We open on a nanobody, a single-domain antibody, resting on a bacterial response regulator from Pseudomonadota. Its residues are numbered straight along the chain, not by an antibody scheme.

Target sequence: MSNRPVVLVVEDDVLVRVVTTEILEENGYAPLVASSADEGLVTLVNRPEVEVVVTDVILPGTLDGLGFVSEIRKRWPHKAVVVTSGRAPEMAAANAPNTVFLQKPFDQKALVAALSQAQTV

Starting nanobody: QVQLQESGGGLVQAGGSLTLSCAVSGLTFSRVAMGWFRQAPGKEREFVAAIGRIRRRTYYTDSVKGRFTISRDNAKNTVFLQMNSLKPEDTAVYYCAALQFYSGTDSYEPGNSAYWGQGTQVTVSS

The two are predicted to dock like this:
């Protein structure tokens, strides 16, 4: 039975989502995907084994990425979060435990490092 | 210099088939995920199909599942879209796209950037 940590990727860009899931699988993770914060919340309710969430700050729908992070911290404070953004850290998420900020653009090495860091804090 | 060149578009009757090709140069083809997108007049560009870097997985928008097949030939640096059972609503300009995440050896070629072709017209008559 696989012992791979489960990671939820919340990303609305399909090609970014495809590449991100491939990187995660190559590095021993089991990815799940969502294209919006709303879909991500449904997934977190249904899949409690998710250990880490990787989310873009800018997401479509009624709940943006910052609102999504706030909801995760409220309901699942033990889960790790990696927040990706194209801007320097004006995000409140930088001050939260189990939360790592990853500035775009990033590469495979940076993504894997952020995941590891988020799970050890 | 990165170049993506689509070909294979044209006019076809409903129920017919076409194969689109996209030749890629200026990238390490085995490191890129490939996708097809389309844009009908007056509409936003929409996702059609994607294939992963190692040909492990394919992805399709719901309206094309079972009718379209994406594939790639890494020896020819080419991605294909086989389109069967074409419908008038498939009429659009089809764009090939490539996305590459860079290792830590490249200073500022971000992995979130897509490269796009110029598009090829597909017209499906009723």

How does it sit? CDR2 faces the acidic end of a target helix: the binder's Arg53 forms salt bridges with the target's Glu22 and Glu26, while Arg56 and Arg57 reach Glu25. CDR3 covers a nonpolar patch, where Leu99 packs against Leu15, Val16 and Val19, and Phe101 against Val19, Ile23 and Phe106. Beside them, the backbones of Tyr102 and the target's Gln108 hydrogen-bond. Framework residues Phe37 and Phe47 rest on Leu15 and Val14.

Every structure and effect here is computed by a prediction model, not measured, and real binding may differ.

## Step 1: Gly52Leu and Tyr102Asp

Should I prioritize Gly52Leu in CDR2 with Tyr102Asp in CDR3 when choosing which binders to make?

Result: No, deprioritize the pair; predicted binding falls sharply, and the parent stays. Gly52 lies lightly against the target's Val18 and Glu22, and Tyr102 holds Gln108 through its backbone. Afterward, neither new residue can be placed reliably against the target. Leucine's bulk may crowd the spot glycine occupied, but the two mutations are not separated.

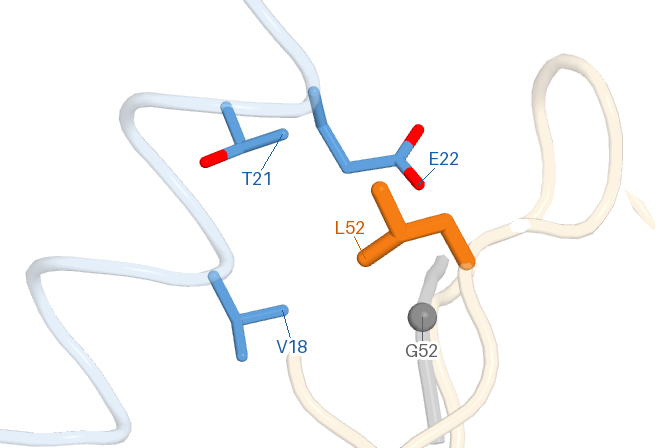
Gly52Leu, with the old side chain in gray, the new one in orange and the target's Val18, Thr21 and Glu22 in blue. The close-ups each come from a single predicted structure, whose polar contacts are dashed; the description keeps to bonds found in a majority of the models.

## Step 2: Met34Tyr and Ala97Pro

Does combining Met34Tyr in CDR1 with Ala97Pro in CDR3 make this binder stickier to the target?

Result: No, it is predicted to be less sticky, so the parent is unchanged. Both positions touch the target's Leu15 only lightly, before and after. The whole pose shifts, and the binder's Tyr108 now packs against Val16. These contacts do not explain the loss.

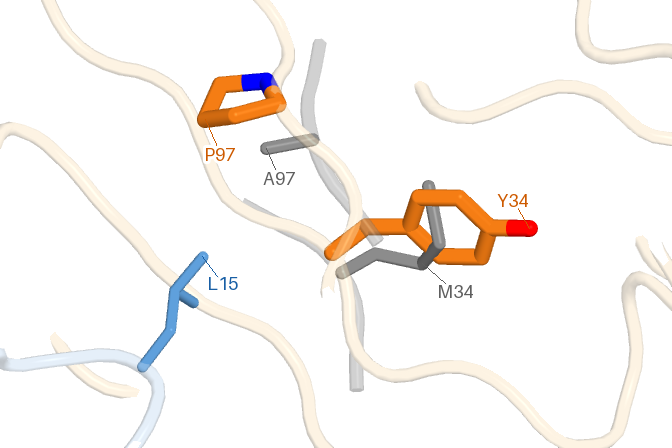
Met34Tyr and Ala97Pro beside the target's Leu15.

## Step 3: Arg57Lys and Asn112Leu

What happens to affinity for the target when Arg57Lys in CDR2 and Asn112Leu in CDR3 are introduced into the binder?

Result: Predicted affinity holds about steady, and the parent is kept. Arg57 loses its salt bridge with Glu25, since Lys57 makes no lasting contact. Asn112's light touch on Lys104 and Phe106 also goes, as does Arg53's packing on Glu22. In return, the backbone of Ile54 hydrogen-bonds to Glu22, which may offset part of the loss.

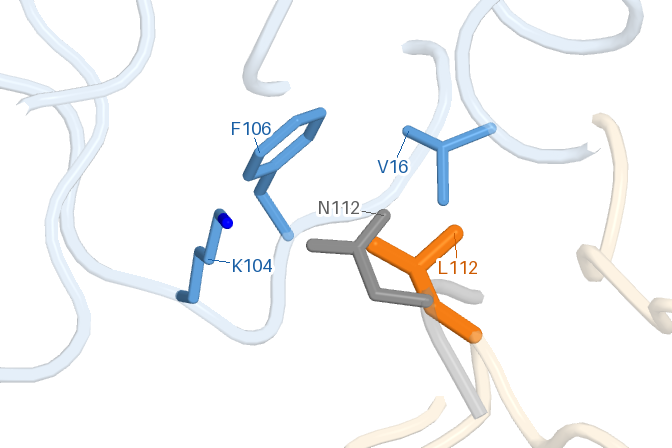
Asn112Leu near the target's Val16, Lys104 and Phe106.

## Step 4: Ala33Val, Ser103Thr and Gly111Asn

Should I prioritize Ala33Val in CDR1, together with Ser103Thr and Gly111Asn in CDR3?

Result: Yes, prioritize the set; predicted binding rises, and this design becomes the new parent. Ala33 only grazes Val18 and Val19, whereas Val33 packs against both. Thr103 still brushes Asp107, and the light contact at 111 moves from Phe106 to Pro105. Nearby, Asn112's side chain gains a hydrogen bond to the backbone of Phe106, while Gly104's backbone bond to Asp107 is lost. Valine's larger nonpolar side chain plausibly suits the two target valines, though the set's effect cannot be divided.

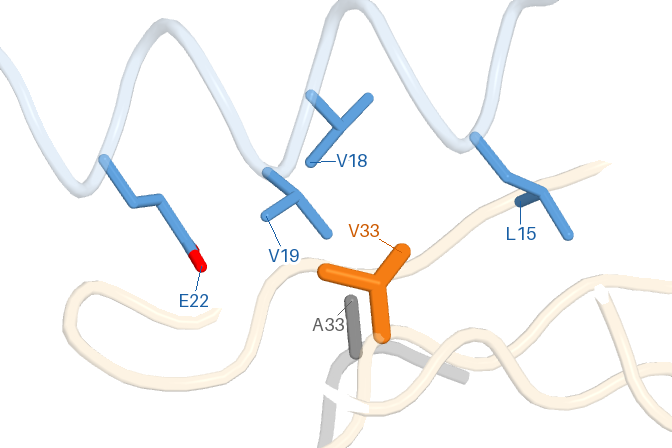
Ala33Val facing the target's Leu15, Val18, Val19 and Glu22.

## Step 5: Val32Ala and Tyr108Asp

Does adding Val32Ala in CDR1 and Tyr108Asp in CDR3 make this binder stickier?

Result: Yes, stickier by prediction, and both mutations are carried forward. Yet neither position has a steady target contact, before or after. The changes appear elsewhere: Phe101 adds packing on Val16 and gives up Gln108, and Asn112 packs on Phe106. Why these two mutations would cause that, the contacts do not show.

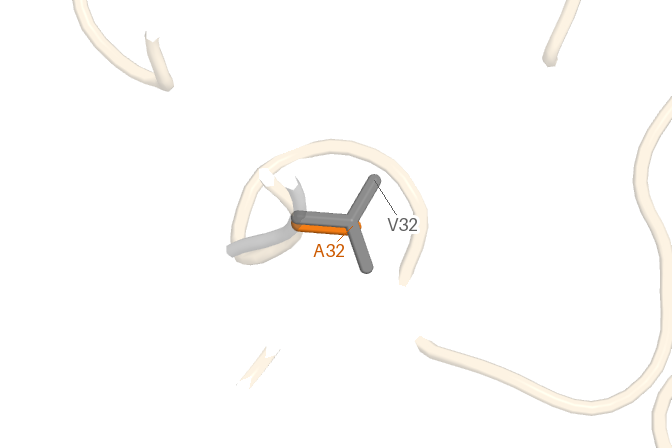
Val32Ala, with no target residue close enough to be drawn.

## Step 6: Arg57Lys and Asn111Pro

What happens to affinity when Arg57Lys returns, this time with Asn111Pro in CDR3?

Result: Predicted affinity falls, and the parent stays. Again Lys57 loses the salt bridge with Glu25, and Pro111 gives up Asn111's slight contact with Pro105. Packing also disappears between Arg53 and Glu22, Phe101 and Val16, and Pro110 and Pro105. The missing salt bridge may contribute, but Step 3 lost it too without a clear drop, so it is unlikely to be the whole story.

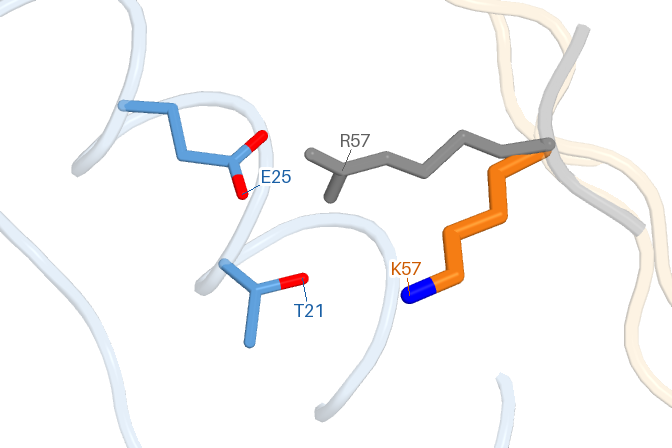
Arg57Lys near the target's Thr21 and Glu25.

## Step 7: Tyr102Gly and Ser113Glu

Should I prioritize Tyr102Gly with Ser113Glu, both in CDR3?

Result: Yes, prioritize them; binding is predicted to rise, and the pair joins the parent. In the current parent, Tyr102 packs on Asp107. Gly102 drops that packing and instead pairs backbone to backbone with Gln108, as Tyr102 did in the starting design. Residue 113 has no steady target contact either way. Perhaps the small glycine lets the loop settle closer to Gln108, but the pair was not tested separately.

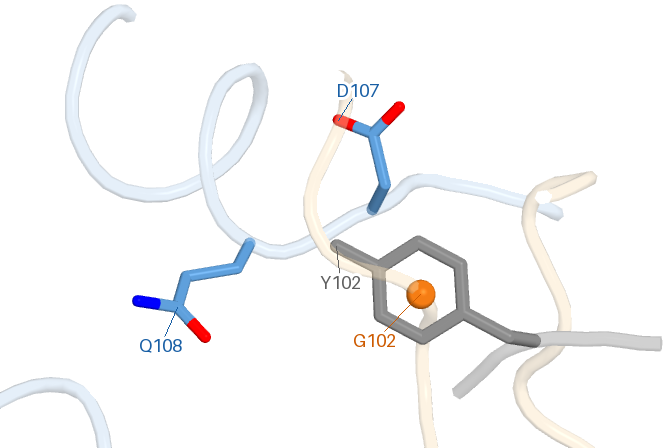
Tyr102Gly beside the target's Asp107 and Gln108.

## Step 8: Phe101Ser and Thr103Ser

Does putting serine at both 101 and 103 in CDR3 make this binder stickier?

Result: No, it is predicted to be far less sticky, and the parent stands. Phe101 packs against Val16, Val19, Ile23 and Phe106; Ser101 keeps only a side-chain hydrogen bond to the backbone of Phe106. Ser103 still brushes Asp107 but loses its light touches on Gln108 and Lys109. Gly102's bond with Gln108 and Pro110's packing on Asp107 vanish, though Val33 gains Leu15. A small polar side chain probably cannot replace a large aromatic one on this nonpolar patch.

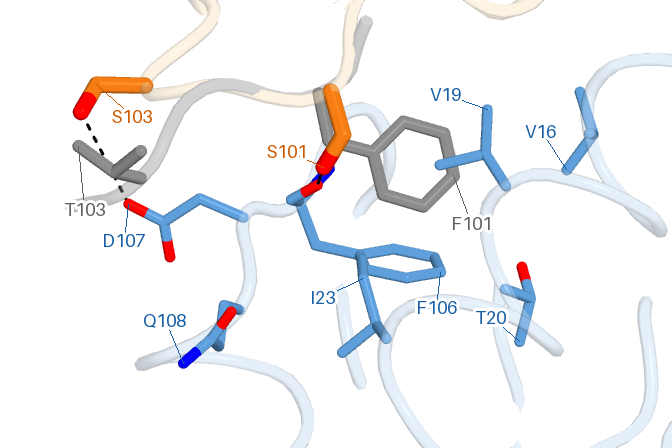
Phe101Ser and Thr103Ser among target residues including Val16, Val19, Ile23, Phe106 and Asp107.

## Step 9: Arg53Phe and Ala114Gly

What happens to affinity when Arg53Phe in CDR2 and Ala114Gly in CDR3 are introduced?

Result: Predicted affinity holds about steady, so the parent is retained. Phe53 keeps the backbone hydrogen bond to Glu22 and the packing there, but loses Arg53's salt bridges with Glu22 and Glu26. Gly114 drops a faint contact with Leu15. Meanwhile, the binder's Arg31 forms a salt bridge with Glu26 and a hydrogen bond to Gln108, and Ile54's backbone bonds to Glu22. Arg31's positive charge may compensate for the one removed.

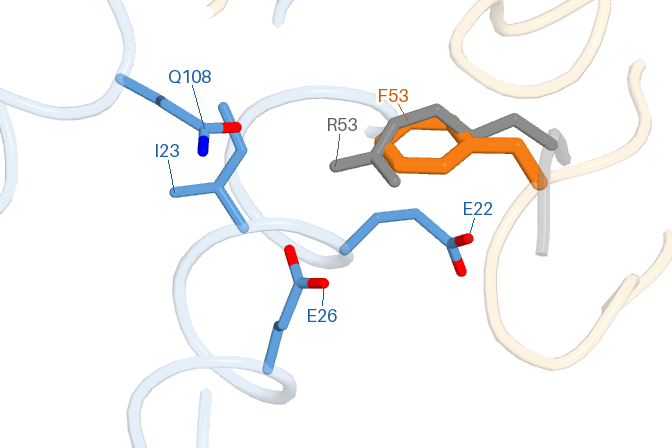
Arg53Phe near the target's Glu22, Ile23, Glu26 and Gln108.

## Step 10: Gly52Thr, Tyr59Trp and Pro110Ser

Should I prioritize Gly52Thr and Tyr59Trp in CDR2 along with Pro110Ser in CDR3?

Result: No, deprioritize the trio; predicted binding drops sharply, and the parent remains. Thr52 gains packing and a hydrogen bond on Glu22, and Trp59 still packs on Val18 as Tyr59 did. Ser110 hydrogen-bonds to the backbone of Phe106 and stays on Asp107, but no longer packs on Pro105 or Phe106. Ile54 and Arg55 add backbone bonds to Glu22, while Leu99 loses Val19 and Asn112 loses its packing on Phe106. The lost nonpolar packing may outweigh the added polar contacts.

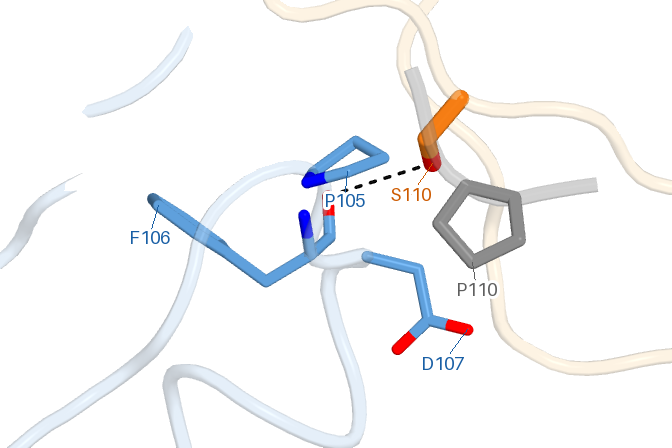
Pro110Ser beside the target's Pro105, Phe106 and Asp107.

## Step 11: Ala97Glu and Thr103Lys

Does placing charges in CDR3, with Ala97Glu and Thr103Lys, make this binder stickier?

Result: No, far less sticky by prediction, and the parent is kept. Glu97 packs on Leu15, which Ala97 only grazed, but lies near the target's like-charged Asp13. Lys103 loses Thr103's light contacts with Asp107, Gln108 and Lys109. Gly102's bond to Gln108, Pro110's packing on Asp107 and Asn112's on Phe106 also go, while Val33 gains Leu15. Repulsion between the two acids is one plausible cost.

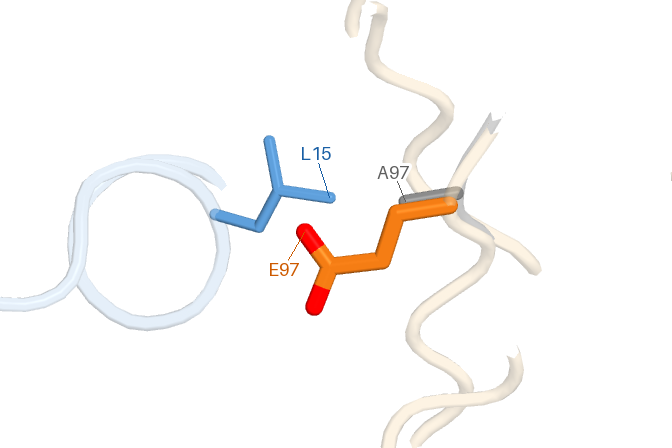
Ala97Glu beside the target's Leu15.

## Step 12: Leu99Val, Phe101Leu and Asn112Leu

What happens to affinity when CDR3 takes Leu99Val, Phe101Leu and Asn112Leu together?

Result: Predicted affinity falls, and the parent stays. Val99 loses Val19 but keeps Leu15 and Val16. Leu101 gives up Val16 and Val19, keeps Ile23 and Phe106, and adds Asp107 and Gln108. Leu112 packs on Val16 and Phe106, without Asn112's hydrogen bond or its packing on Pro105. Val33 gains Leu15 and Arg53 gains Ile23, but Pro110 leaves Pro105 and Phe106. The smaller side chains at 99 and 101 may cover the nonpolar patch less fully.

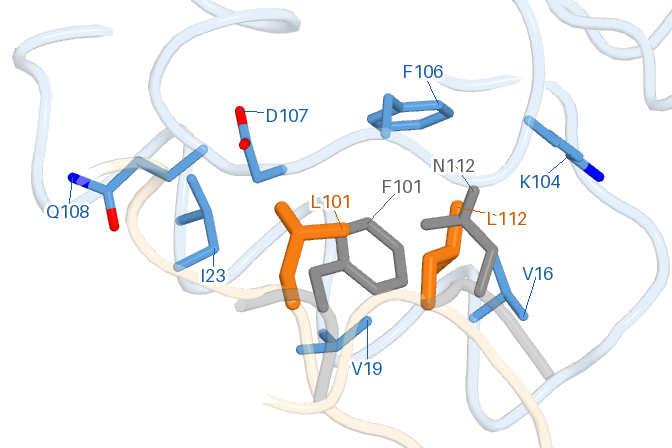
Phe101Leu and Asn112Leu among target residues including Val16, Val19, Ile23 and Phe106.

## Step 13: Gly35Met, Gly104Ser and Asn111Tyr

Should I prioritize Gly35Met in CDR1 with Gly104Ser and Asn111Tyr in CDR3?

Result: No, deprioritize them; predicted binding falls steeply, and the parent is unchanged. Met35 touches Leu15 as lightly as Gly35 did, and Ser104 loses faint contacts with Asp107 and Lys109. Tyr111 trades light touches on Pro105 and Phe106 for packing on Val19. The pose shifts: Val33 moves from Val18 and Val19 to Glu22, Arg53 stops packing on Glu22, and Arg55 packs on Glu25 but nears the target's like-charged Arg4. Bulky Tyr111 may help displace the loop, though the trio leaves this open.

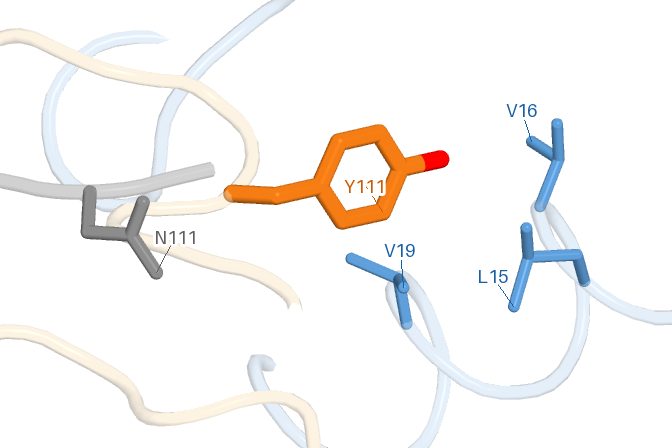
Asn111Tyr, with the old binder laid onto the new pose, near the target's Leu15, Val16 and Val19.

## Step 14: Ala97Val and Leu99Lys

Does pairing Ala97Val with Leu99Lys in CDR3 make this binder stickier?

Result: No, it is predicted to be much less sticky, and the parent holds. Val97 now packs on Leu15, and Lys99 still packs on Leu15, Val16 and Val19, just as Leu99 did. Ile54's backbone gains a bond to Glu22, while Pro110 loses Pro105. Burying lysine's charge against nonpolar residues is a likely penalty, even with the same neighbors.

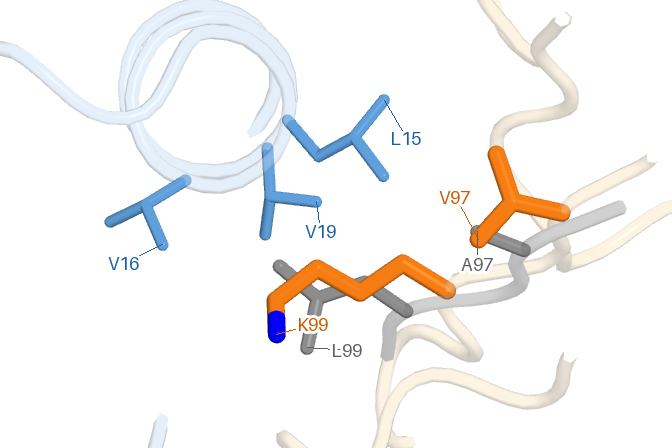
Ala97Val and Leu99Lys against the target's Leu15, Val16 and Val19.

## Step 15: Arg53Pro, Phe101Gly and Gly102Pro

What happens to affinity when Arg53Pro in CDR2 joins Phe101Gly and Gly102Pro in CDR3?

Result: Predicted affinity falls sharply, and the parent stays. Pro53 loses the salt bridges and the backbone bond to Glu22, and Gly101 barely reaches Phe106. Pro102 keeps the backbone pairing with Gln108 and packs on Val19, Ile23 and Phe106. Ile54 gains contacts with Glu22 and Val33 gains Leu15, but Leu99 loses Val19 and Asn112 loses Phe106. Pro102 probably cannot make up for both the missing aromatic ring and the missing charge.

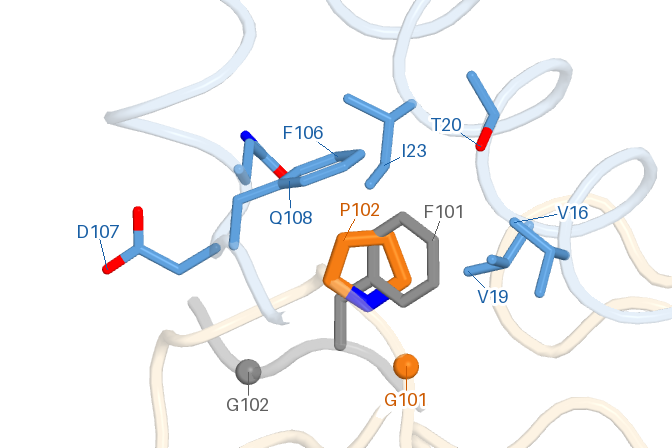
Phe101Gly and Gly102Pro among target residues including Val16, Val19, Ile23, Phe106 and Gln108.

## What this target wants

The best design is the parent from Step 7, predicted to bind far better than the start. It carries Val32Ala, Ala33Val, Tyr102Gly, Ser103Thr, Tyr108Asp, Gly111Asn and Ser113Glu.

Final nanobody: QVQLQESGGGLVQAGGSLTLSCAVSGLTFSRAVMGWFRQAPGKEREFVAAIGRIRRRTYYTDSVKGRFTISRDNAKNTVFLQMNSLKPEDTAVYYCAALQFGTGTDSDEPNNEAYWGQGTQVTVSS

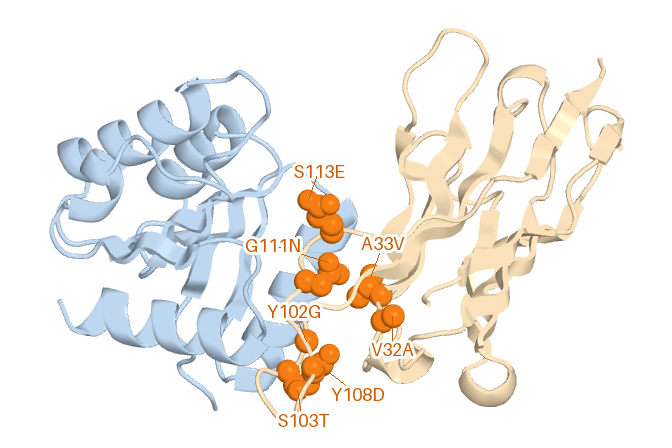
The whole final complex, with the target in pale blue, the binder in pale orange and the side chains that differ from the start as orange spheres.

What do the predictions favor? First, a nonpolar CDR3 core facing Leu15, Val16, Val19, Ile23 and Phe106: leucine at 99 and a large aromatic at 101. Every set that replaces either one loses, although none tests it alone. Val33 extends this surface over Val18 and Val19.

Around that core, the predictions favor glycine at 102, paired with Gln108, and Pro110 and Asn112 against the Pro105–Phe106 loop. Support for Asn112 is weaker, since replacing it made little difference in the starting design. Small residues at 52 and 97 look safest: every replacement tried there came in a losing set.

Toward Glu22, Glu25 and Glu26, positive charge is a sensible match, but no single arginine proves essential. Arg53Phe is tolerated when Arg31 steps in, and Arg57Lys gives mixed results. What should be avoided? Chiefly, polar or charged side chains in the nonpolar core, acid near Asp13, and bulk at 111, with the caution that these mutations were always tested in company.